Designing an antibody Fv against a plant thioredoxin

The binder covers a largely hydrophobic surface of a flowering-plant thioredoxin, made up of strands, nearby helices and a methionine-bearing loop near the N-terminus. No design here was made or tested, so every structure and binding outcome is a computed prediction.

Target sequence: MLVEVRMMGVLVSSPTTLVGQDLSMVVDFTASWCPPCRLIAPFLAELAKKLPQVIFVKVDVDELKQVASDWAIEAMPTFKFLREGKIIDTVVGAKKEELEATIAKHVSTA

Starting binder: VH: EVQLVESGGGLVQPGGSLRLSCAASGYTFRIYSIHWVRQAPGKGLEWIGGILIFINIKIFSPKFKGRFTISADTSKNTAYLQMNSLRAEDTAVYYCARARRFSGLDYWGQGTLVTVSS VL: DIQMTQSPSSLSASVGDRVTITCRASSSVDDLYVHWYQQKPGKAPKLLIYSASNLESGVPSRFSGSRSGTDFTLTISSLQPEDFATYYCQQTRNGGTFGQGTKVEIK

The predicted pose of the binder on its target:
């Protein structure tokens, strides 16, 4: 499932799917002017379809500058892997194979 | 019906601390953000910060970052504002309000008064 | 970082008057991120207009919002007795900065 986070809340297609579940999240720190971010976007959309148990969260670093700074985001895209609200892994850059491997590592242990 | 109810205001001495609560009901708590806004007597609205509850992300006005913290407890549908090192200029009515997407702050609590005085 | 400069800071008007309040953003802000609120003494603010021009449910149609460049405008087409209040704009593109407010008083 793909979710976009904005300053004033989230953009979801089905809000009822978020109620009462432990969430494994892949947080994509991205920017609209970032060419590697645009290249990997279709790949992330396909992963979101294939992995309904994983919440793919999109955070625009220009909209949420304070968050990007607090989480030490220095390059885009950066993917933070969250379990129970804690960062458990990071992938920096549009590295499709590394991203898939890291997802497989953390989703299969859930 | 959507309701937000602030509590925890009162009189506190300079240098003290106070925690405000914002109890939410009547909607899906986790998909909205909760924001704290204050208003000093006779003054305008001042945004303090907010929490994106879904991902537990906190965002602050630079003025308050470090002195104030925001948290939420999804099991209680409640957000909190922890205020530390309080000063006389922090005297204000404190509101919580919710938002989603591009809706603005569509529901507000009634406010709770915090007075910082010796 | 985006500041909202609201004008005028106060105005006096009669029932039936057309009232215009302007909020200027310090940098370009999409319509999606600008909102208008009404506040009466002793009460919490009430959302009037979201995303520059969308009327919140239950708000009378005499209220409208528009944008020209970096200027956002709240208009009350025919002022009513219950409209004497303070009005605030807010941007939510980066943070949640409010304008300083415009007090609308009876003439």
């Amino acid at each position: 499932m793909l979710v976009e986070v904005r300053m004033m809340g989230v953009l979801v297609s089905s809000p009822t799917t978020l109620v009462g579940q432990d969430l494994s999240m892949v947080v994509d720190f991205t920017a609209s002017w970032c060419p590697p971010c645009r290249l990997i976007a279709p790949f992330l959309a396909e992963l979101a379809k294939k992995l309904p148990q994983v919440i793919f969260v999109k955070v625009d670093v220009d909209e949420l500058k304070q968050v990007a700074s607090d989480w030490a985001i220095e390059a885009m895209p950066t993917f933070k892997f969250l379990r129970e609200g804690k960062i458990i892994d990071t992938v920096v850059g549009a590295k499709k194979e590394e991203l898939e491997a890291t997802i497989a590592k953390h989703v299969s242990t859930a | 019906e959507v309701q937000l109810v602030e509590s925890g205001g009162g009189l506190v001495q300079p240098g003290g601390s106070l925690r405000l609560s914002c109890a939410a009901s009547g909607y899906t708590f986790r998909i909205y953000s909760i924001h704290w806004v204050r208003q000093a007597p006779g003054k305008g609205l001042e945004w303090i910060g907010g929490i994106l509850i879904f991902i537990n992300i906190k965002i602050f006005s630079p003025k308050f970052k470090g002195r104030f913290t925001i948290s939420a407890d999804t099991s209680k549908n409640t957000a909190y504002l922890q205020m530390n090192s309080l000063r006389a200029e922090d005297t204000a009515v404190y509101y919580c309000a919710r938002a989603r997407r591009f809706s603005g702050l569509d529901y507000w609590g009634q406010g709770t008064l915090v007075t910082v005085s010796s | 970082d985006i500041q909202m400069t609201q004008s005028p800071s106060s105005l006096s008007a009669s029932v039936g008057d057309r009232v215009t309040i302007t909020c200027r953003a310090s940098s370009s802000v999409d319509d999606l991120y600008v909102h208008w609120y009404q506040q009466k003494p002793g009460k919490a603010p009430k959302l009037l207009i979201y995303s520059a021009s969308n009327l919140e449910s239950g708000v009378p149609s005499r209220f409208s919002g528009s944008r020209s460049g970096t200027d956002f405008t709240l208009t009350i087409s025919s002022l009513q007795p219950e409209d004497f209040a303070t009005y605030y704009c807010q941007q939510t593109r980066n943070g949640g900065t409010f304008g300083q407010g415009t007090k609308v008083e009876i003439k």

Binder residues carry H: for the heavy chain or L: for the light chain, and target residues have no prefix. Numbering is sequential along each chain. Each trial is compared with the running best, initially the starting binder.

H:Lys58 grazes Gln66, H:Ala99 packs against Met8, and H:Ser103 has no steady contact. Is H:Lys58Pro + H:Ala99Met + H:Ser103Phe predicted to be neutral? No, it is detrimental. The variant has no reliable pose, so contacts cannot identify the cause.

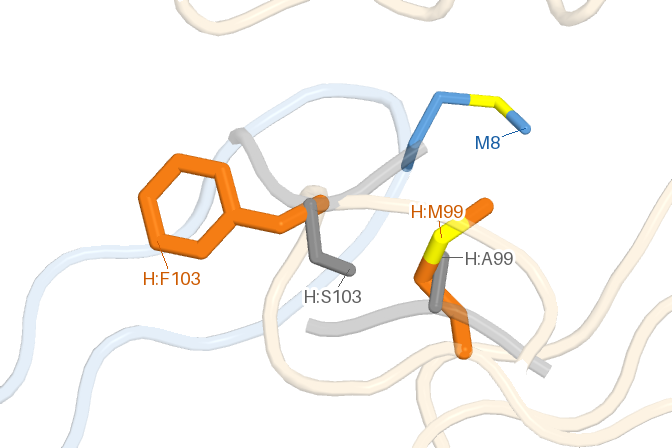
H:Ala99Met and H:Ser103Phe near Met8, with old side chains gray, new ones orange and target residues blue. Dashes in these pictures mark polar contacts in a single prediction; some don't hold up in repeat predictions, and the text doesn't count them.

H:Phe102, in CDR-H3, only brushes Arg6. Is it true that H:Phe102Leu would leave predicted binding unaffected? Yes, essentially. Leucine brushes Arg6 too, and H:Arg30 picks up Leu18. The aromatic ring seems dispensable, and the running best stays.

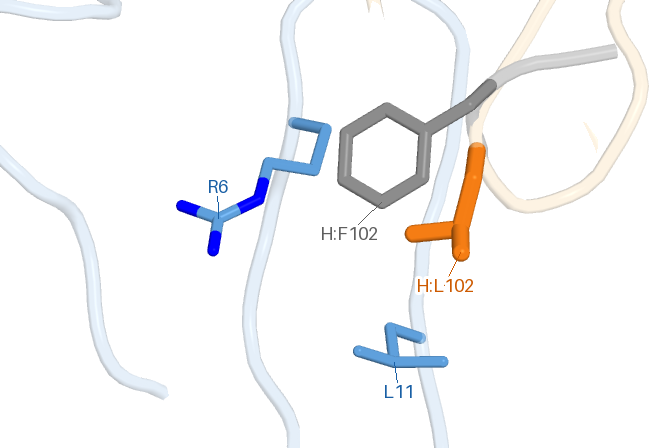
H:Phe102Leu with Arg6 and Leu11.

H:Ile31 rests on Pro15 and Leu18, and H:Ile55 on Val27 and Val57. H:Arg101 touches Leu11 and shares a backbone hydrogen bond with Met8. How would affinity compare with H:Ile31Asn + H:Ile55Asp + H:Arg101Tyr? It is predicted to be far lower. No dependable pose emerges. Putting polar groups, especially a charge, against hydrophobic surface is probably costly, though no swap is isolated.

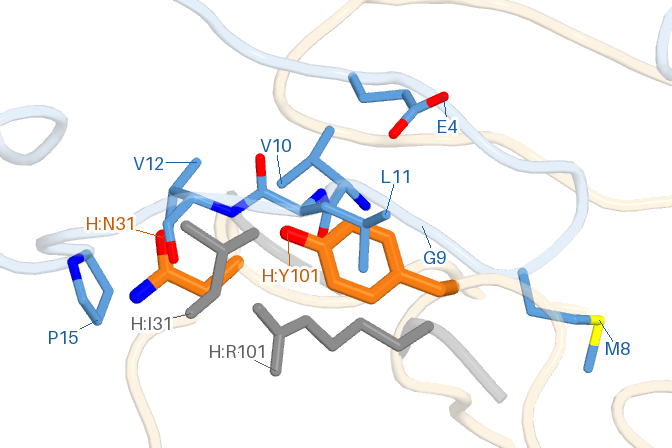
H:Arg101Tyr and H:Ile31Asn overlaid on the earlier pose, near Met8, Leu11 and Pro15.

H:Ile55 lies against Val27 and Val57, H:Lys58 grazes Gln66, and L:Tyr33 grazes Arg6 and Glu63. Would H:Ile55Leu + H:Lys58Leu + L:Tyr33Ser strengthen predicted binding? No, it stays about the same, and the swaps are not kept. H:Leu55 retains only Val57, and L:Arg93 loses its packing on Glu63. Meanwhile Arg6 gains a hydrogen bond from L:Ser33 and a salt bridge from L:Asp30, so gains may offset losses.

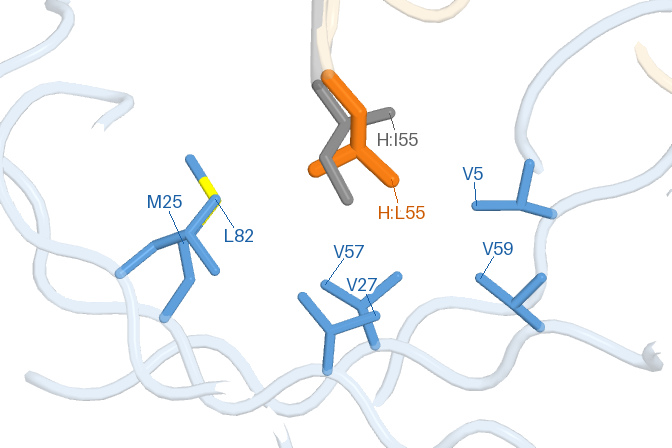
H:Ile55Leu among Val5, Val27, Val57 and Val59.

H:Ser103 makes no lasting contact, and H:Gly104 skims Met8. Is H:Ser103Phe + H:Gly104His a neutral change? No, it is predicted to be harmful. The pose becomes uncertain. This version of CDR-H3 may lack room for two added rings.

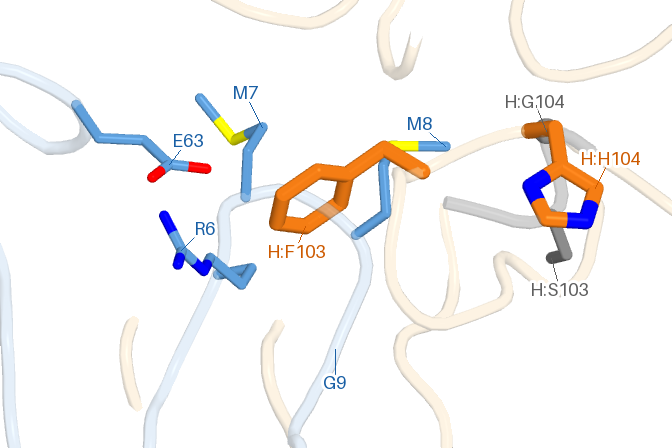
H:Ser103Phe and H:Gly104His overlaid on the earlier pose, near Arg6, Met7 and Met8.

H:Ala99 packs against Met8, while H:Arg100 and H:Arg101 hydrogen-bond to it backbone to backbone. H:Arg101 also touches Leu11. Would H:Ala99Met + H:Arg100Gly + H:Arg101Asn leave binding unaffected? No, predicted binding rises, and this becomes the running best. H:Met99 reaches both Met7 and Met8, and H:Leu52 gains Val5. Both backbone bonds disappear, as does packing on Met8 by H:Leu105 and L:Thr92. A long, flexible side chain against the two methionines may outweigh these losses, but the three swaps share the credit.

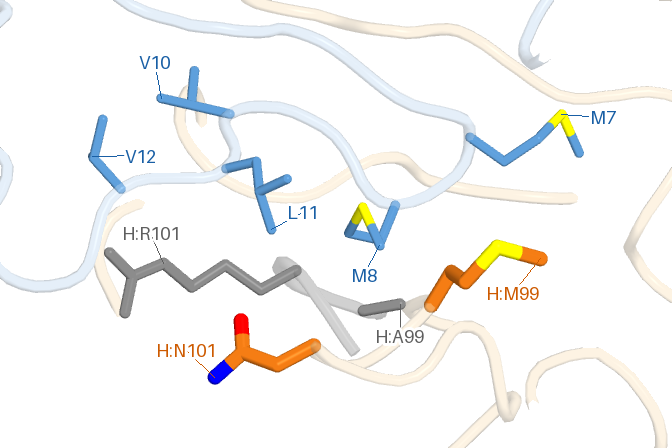
H:Arg101Asn and H:Ala99Met with Met7, Met8 and Leu11.

H:Leu52 now covers Val5, Met7 and Leu64. H:Arg30 has glancing contacts around Leu18 and Gln21, and H:Gly100 skims Met8. Imagine a version with H:Arg30Leu + H:Leu52Val + H:Gly100Ser: how would its predicted affinity compare? It is lower. H:Leu30 packs against Leu18 and Val19, but H:Val52 keeps only Val5, and H:Ser33 loses its packing on Met8. Valine may be too short to bridge the three residues that leucine covers.

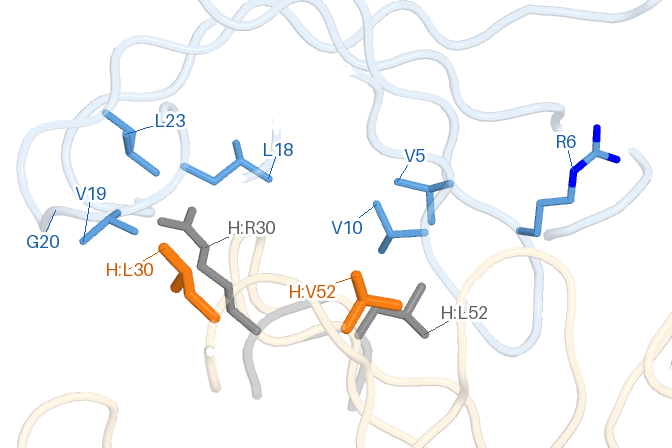
H:Arg30Leu and H:Leu52Val with Val5, Leu18 and Val19.

In CDR-H2, H:Ile53 has no steady contact, and H:Ile57 leans on the helical residues Val67 and Trp71. If the binder carried H:Ile53Leu + H:Ile57Ser, would it bind more strongly? Yes, in the prediction, and both swaps are carried forward. H:Ser57 keeps Val67 and hydrogen-bonds to Trp71, although H:Ile55 loses Val57. H:Leu53 still has no steady contact. A small hydroxyl plausibly suits the tryptophan's ring NH, though position 53 could contribute indirectly.

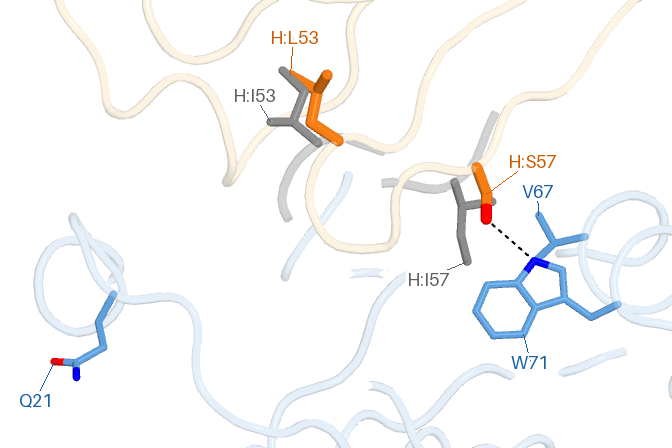
H:Ile57Ser and H:Ile53Leu with Gln21, Val67 and Trp71.

L:Gly96, in CDR-L3, makes no consistent contact. Is L:Gly96Ala predicted to be neutral? No, it is beneficial and joins the running best. Alanine just reaches Met7, and H:Phe54 gains Val57. The added methyl may fill a small gap or steady the loop.

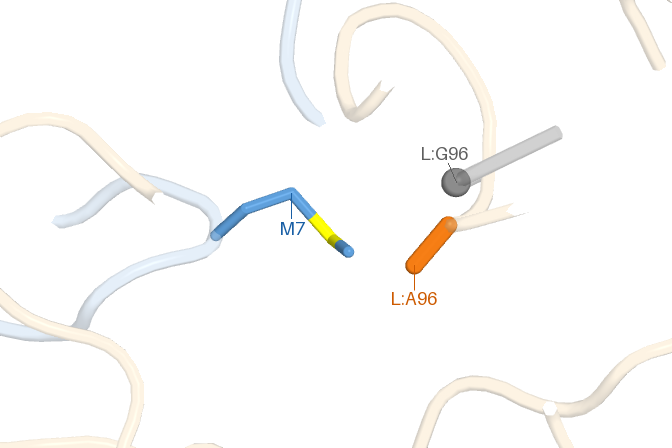
L:Gly96Ala beside Met7.

H:Ile55 now packs against the strand residue Val5. Is it true that H:Ile55Met would leave binding unaffected? No, predicted binding drops sharply. Methionine reaches Val59 and Trp71 as well as Val5, and L:Tyr33 gains a hydrogen bond to Glu63, but L:Arg93 loses its salt bridge there. The contacts do not readily explain so large a fall. A compact, branched side chain may fit better, as the earlier leucine variant also allows.

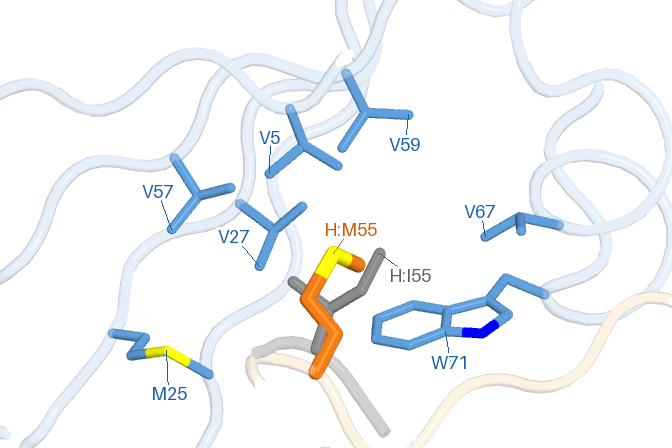
H:Ile55Met among Val5, Val57, Val59 and Trp71.

H:Phe54 nestles among Val3, Val5, Val10, Leu18, Met25, Ile55 and Val57. H:Ile55 touches Val5, and H:Ser103 grazes Met8. How would a version with H:Phe54Tyr + H:Ile55Tyr + H:Ser103Asp compare? Its predicted affinity is much lower. It finds no convincing pose. A buried hydroxyl at 54, crowding at 55 or a charge beside Met8 could each be responsible.

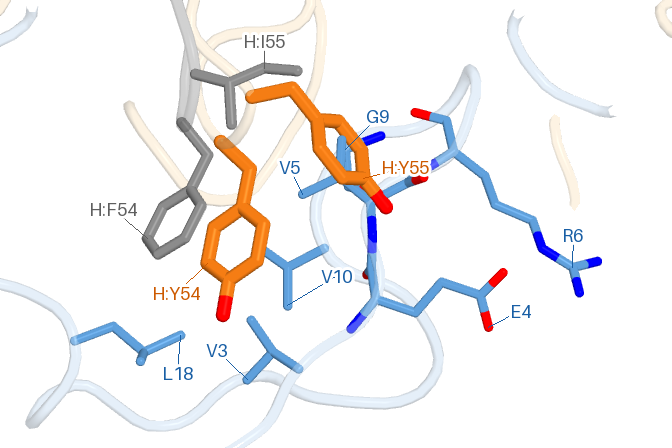
H:Phe54Tyr and H:Ile55Tyr overlaid on the earlier pose, near Val3, Val5, Val10 and Leu18.

H:Lys58 brushes Gln66 and Asp70, H:Ser103 brushes Met8, and H:Gly104 has no steady contact. Would H:Lys58Pro + H:Ser103Phe + H:Gly104His strengthen predicted binding? Yes, and all three are kept. H:Phe103 packs across Arg6, Met7 and Met8, H:Lys65 hydrogen-bonds to Gln66, and L:Tyr33 bonds to Arg6. H:Pro58 remains peripheral, and H:His104 has no steady contact. Each swap appeared earlier in a losing combination, so context matters: the remodelled CDR-H3 may now accommodate the phenylalanine ring.

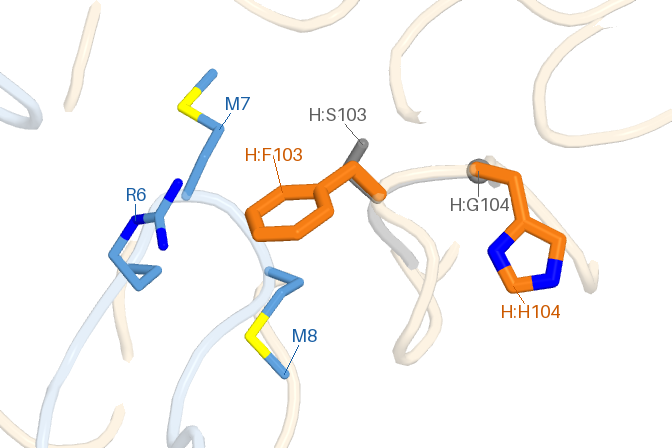
H:Ser103Phe and H:Gly104His with Arg6, Met7 and Met8.

H:Asn101 skims Met8, while H:Leu53 and L:Asn94 have no lasting contacts. Is H:Leu53Ile + H:Asn101Phe + L:Asn94Ser a neutral change? No, it is predicted to be very detrimental. H:Phe101 only grazes Val10, and the other two still make no steady contact. H:Phe54 loses Val5, H:Lys65 its packing on Gln66, and L:Tyr33 its bond to Arg6. These scattered losses suggest a shift in loop shape or seating.

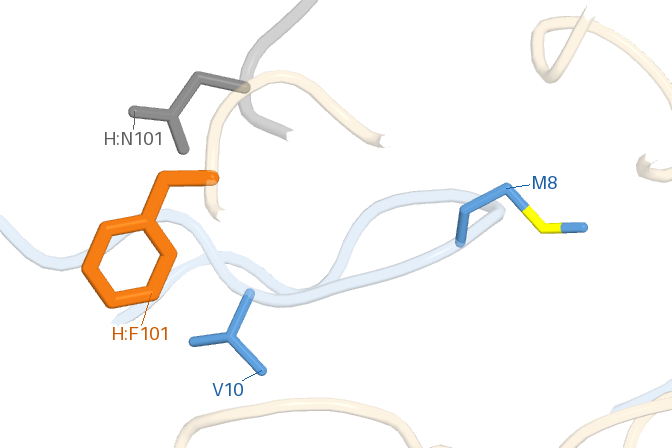
H:Asn101Phe with Met8 and Val10.

H:Gly100 and H:Asn101 each touch Met8 lightly. Would H:Gly100Tyr + H:Asn101His leave predicted binding unaffected? No, it falls steeply. No trustworthy pose remains. The loop may need glycine's flexibility, or the rings may fit poorly. The starting arginines show that long side chains were tolerated in a different loop sequence.

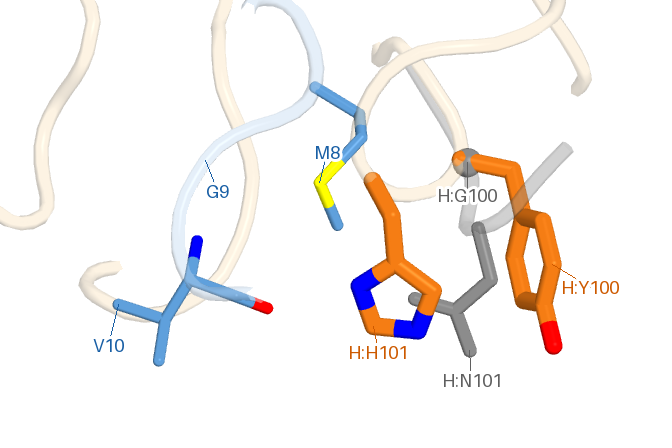
H:Gly100Tyr and H:Asn101His overlaid on the earlier pose, near Met8, Gly9 and Val10.

H:Ser33, in CDR-H1, hydrogen-bonds to the backbone of Met7 and Met8, using its own backbone too, and packs against Met8. Imagine a version differing only by H:Ser33Pro: how would its affinity compare? It is predicted to be far lower. Proline packs against Met8 and Gly9, but the hydrogen bonds vanish. H:Ile31 loses Pro15 and its backbone bond to Val10, and H:His35 loses Met7. Lacking both a hydroxyl and a backbone NH, proline probably cannot hold the target's loop in register.

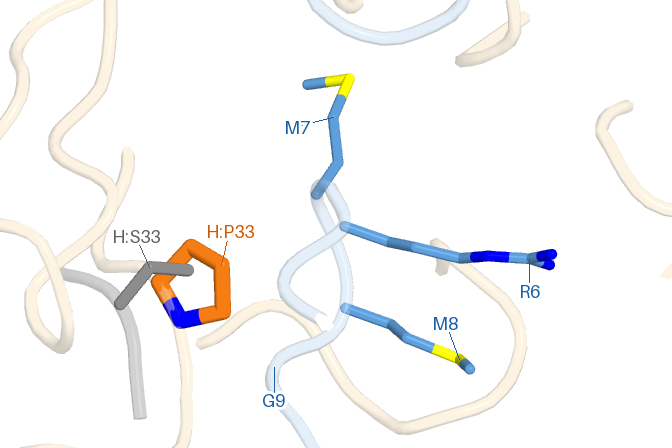
H:Ser33Pro with Arg6, Met7, Met8 and Gly9.

H:Arg30 grazes Leu18, Gln21 and Met25, while H:Ser57 touches Val67 and hydrogen-bonds to Trp71. If the binder carried H:Arg30His + H:Ser57Ile, would predicted binding get stronger? No, it weakens greatly. H:His30 grazes only Leu18, and H:Ile57 packs against Val67 and Trp71 without the hydrogen bond. H:Ile31 loses Pro15 and Leu18, and H:Ile59 loses Val67. This fits a preference for serine at 57, though histidine may share the blame.

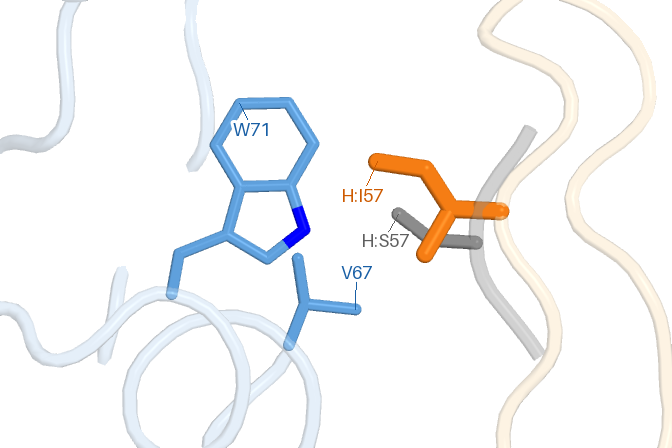
H:Ser57Ile with Val67 and Trp71.

H:Ser57 engages Val67 and Trp71, H:Pro58 brushes Gln66 and Asp70, and H:Phe103 covers Arg6, Met7 and Met8. Is H:Ser57Ile + H:Pro58Lys + H:Phe103Lys predicted to be neutral? No, it is strongly detrimental. The pose is no longer well defined. Isoleucine cannot bond to Trp71, and lysine at 103 would put positive charge near Arg6, but these effects cannot be separated.

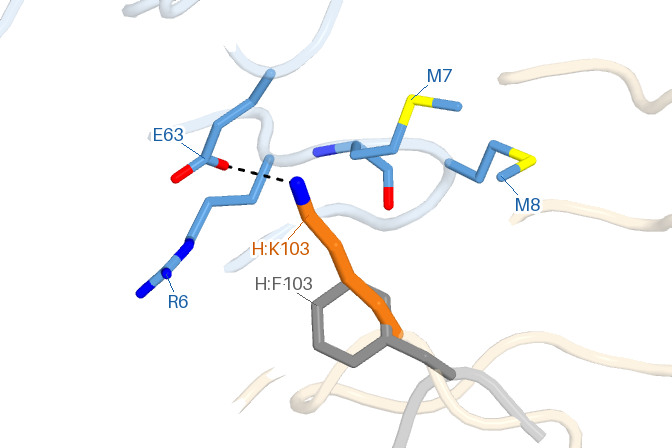
H:Phe103Lys with Arg6, Met7, Met8 and Glu63.

The best design overall carries H:Ile53Leu + H:Ile57Ser + H:Lys58Pro + H:Ala99Met + H:Arg100Gly + H:Arg101Asn + H:Ser103Phe + H:Gly104His + L:Gly96Ala. It is predicted to bind far better than the starting binder, with a confidently modelled interface.

Final binder: VH: EVQLVESGGGLVQPGGSLRLSCAASGYTFRIYSIHWVRQAPGKGLEWIGGILLFINSPIFSPKFKGRFTISADTSKNTAYLQMNSLRAEDTAVYYCARMGNFFHLDYWGQGTLVTVSS VL: DIQMTQSPSSLSASVGDRVTITCRASSSVDDLYVHWYQQKPGKAPKLLIYSASNLESGVPSRFSGSRSGTDFTLTISSLQPEDFATYYCQQTRNGATFGQGTKVEIK

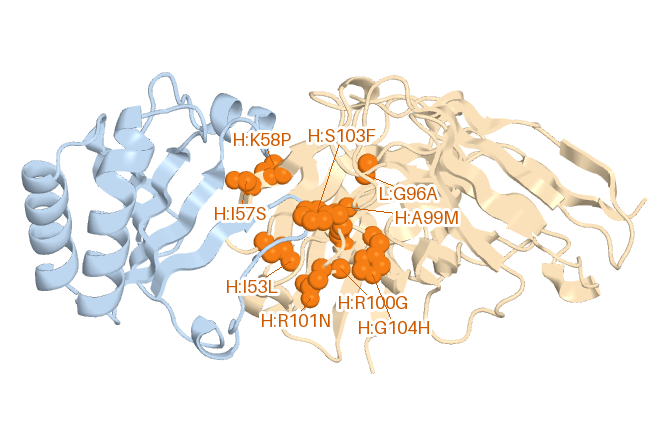
The whole final complex, with the target pale blue, the binder pale orange and changed side chains as orange spheres.

For this target, the predictions favor hydrophobic packing at two sites. One is the patch around Val5 and Leu18, which takes phenylalanine at H:54, flanked by branched aliphatic residues at H:31, H:52 and H:55. The other is the Met7 and Met8 loop, enclosed by H:Met99 and H:Phe103 with help from H:His35, H:Trp47, H:Ile59 and a small alanine at L:96. They also favor precise polar partners: H:Ser33 for that loop's backbone, H:Ser57 for Trp71, H:Lys65 for Gln66 and Asp70, L:Tyr33 for Arg6, and L:Arg93 for Glu63.

The clearest things to avoid are proline at H:33 and methionine at H:55. On the weaker evidence of combined swaps, the predictions also disfavor polar groups in the hydrophobic patch, a shorter side chain at H:52, rings at H:100 and H:101, and charge at H:103.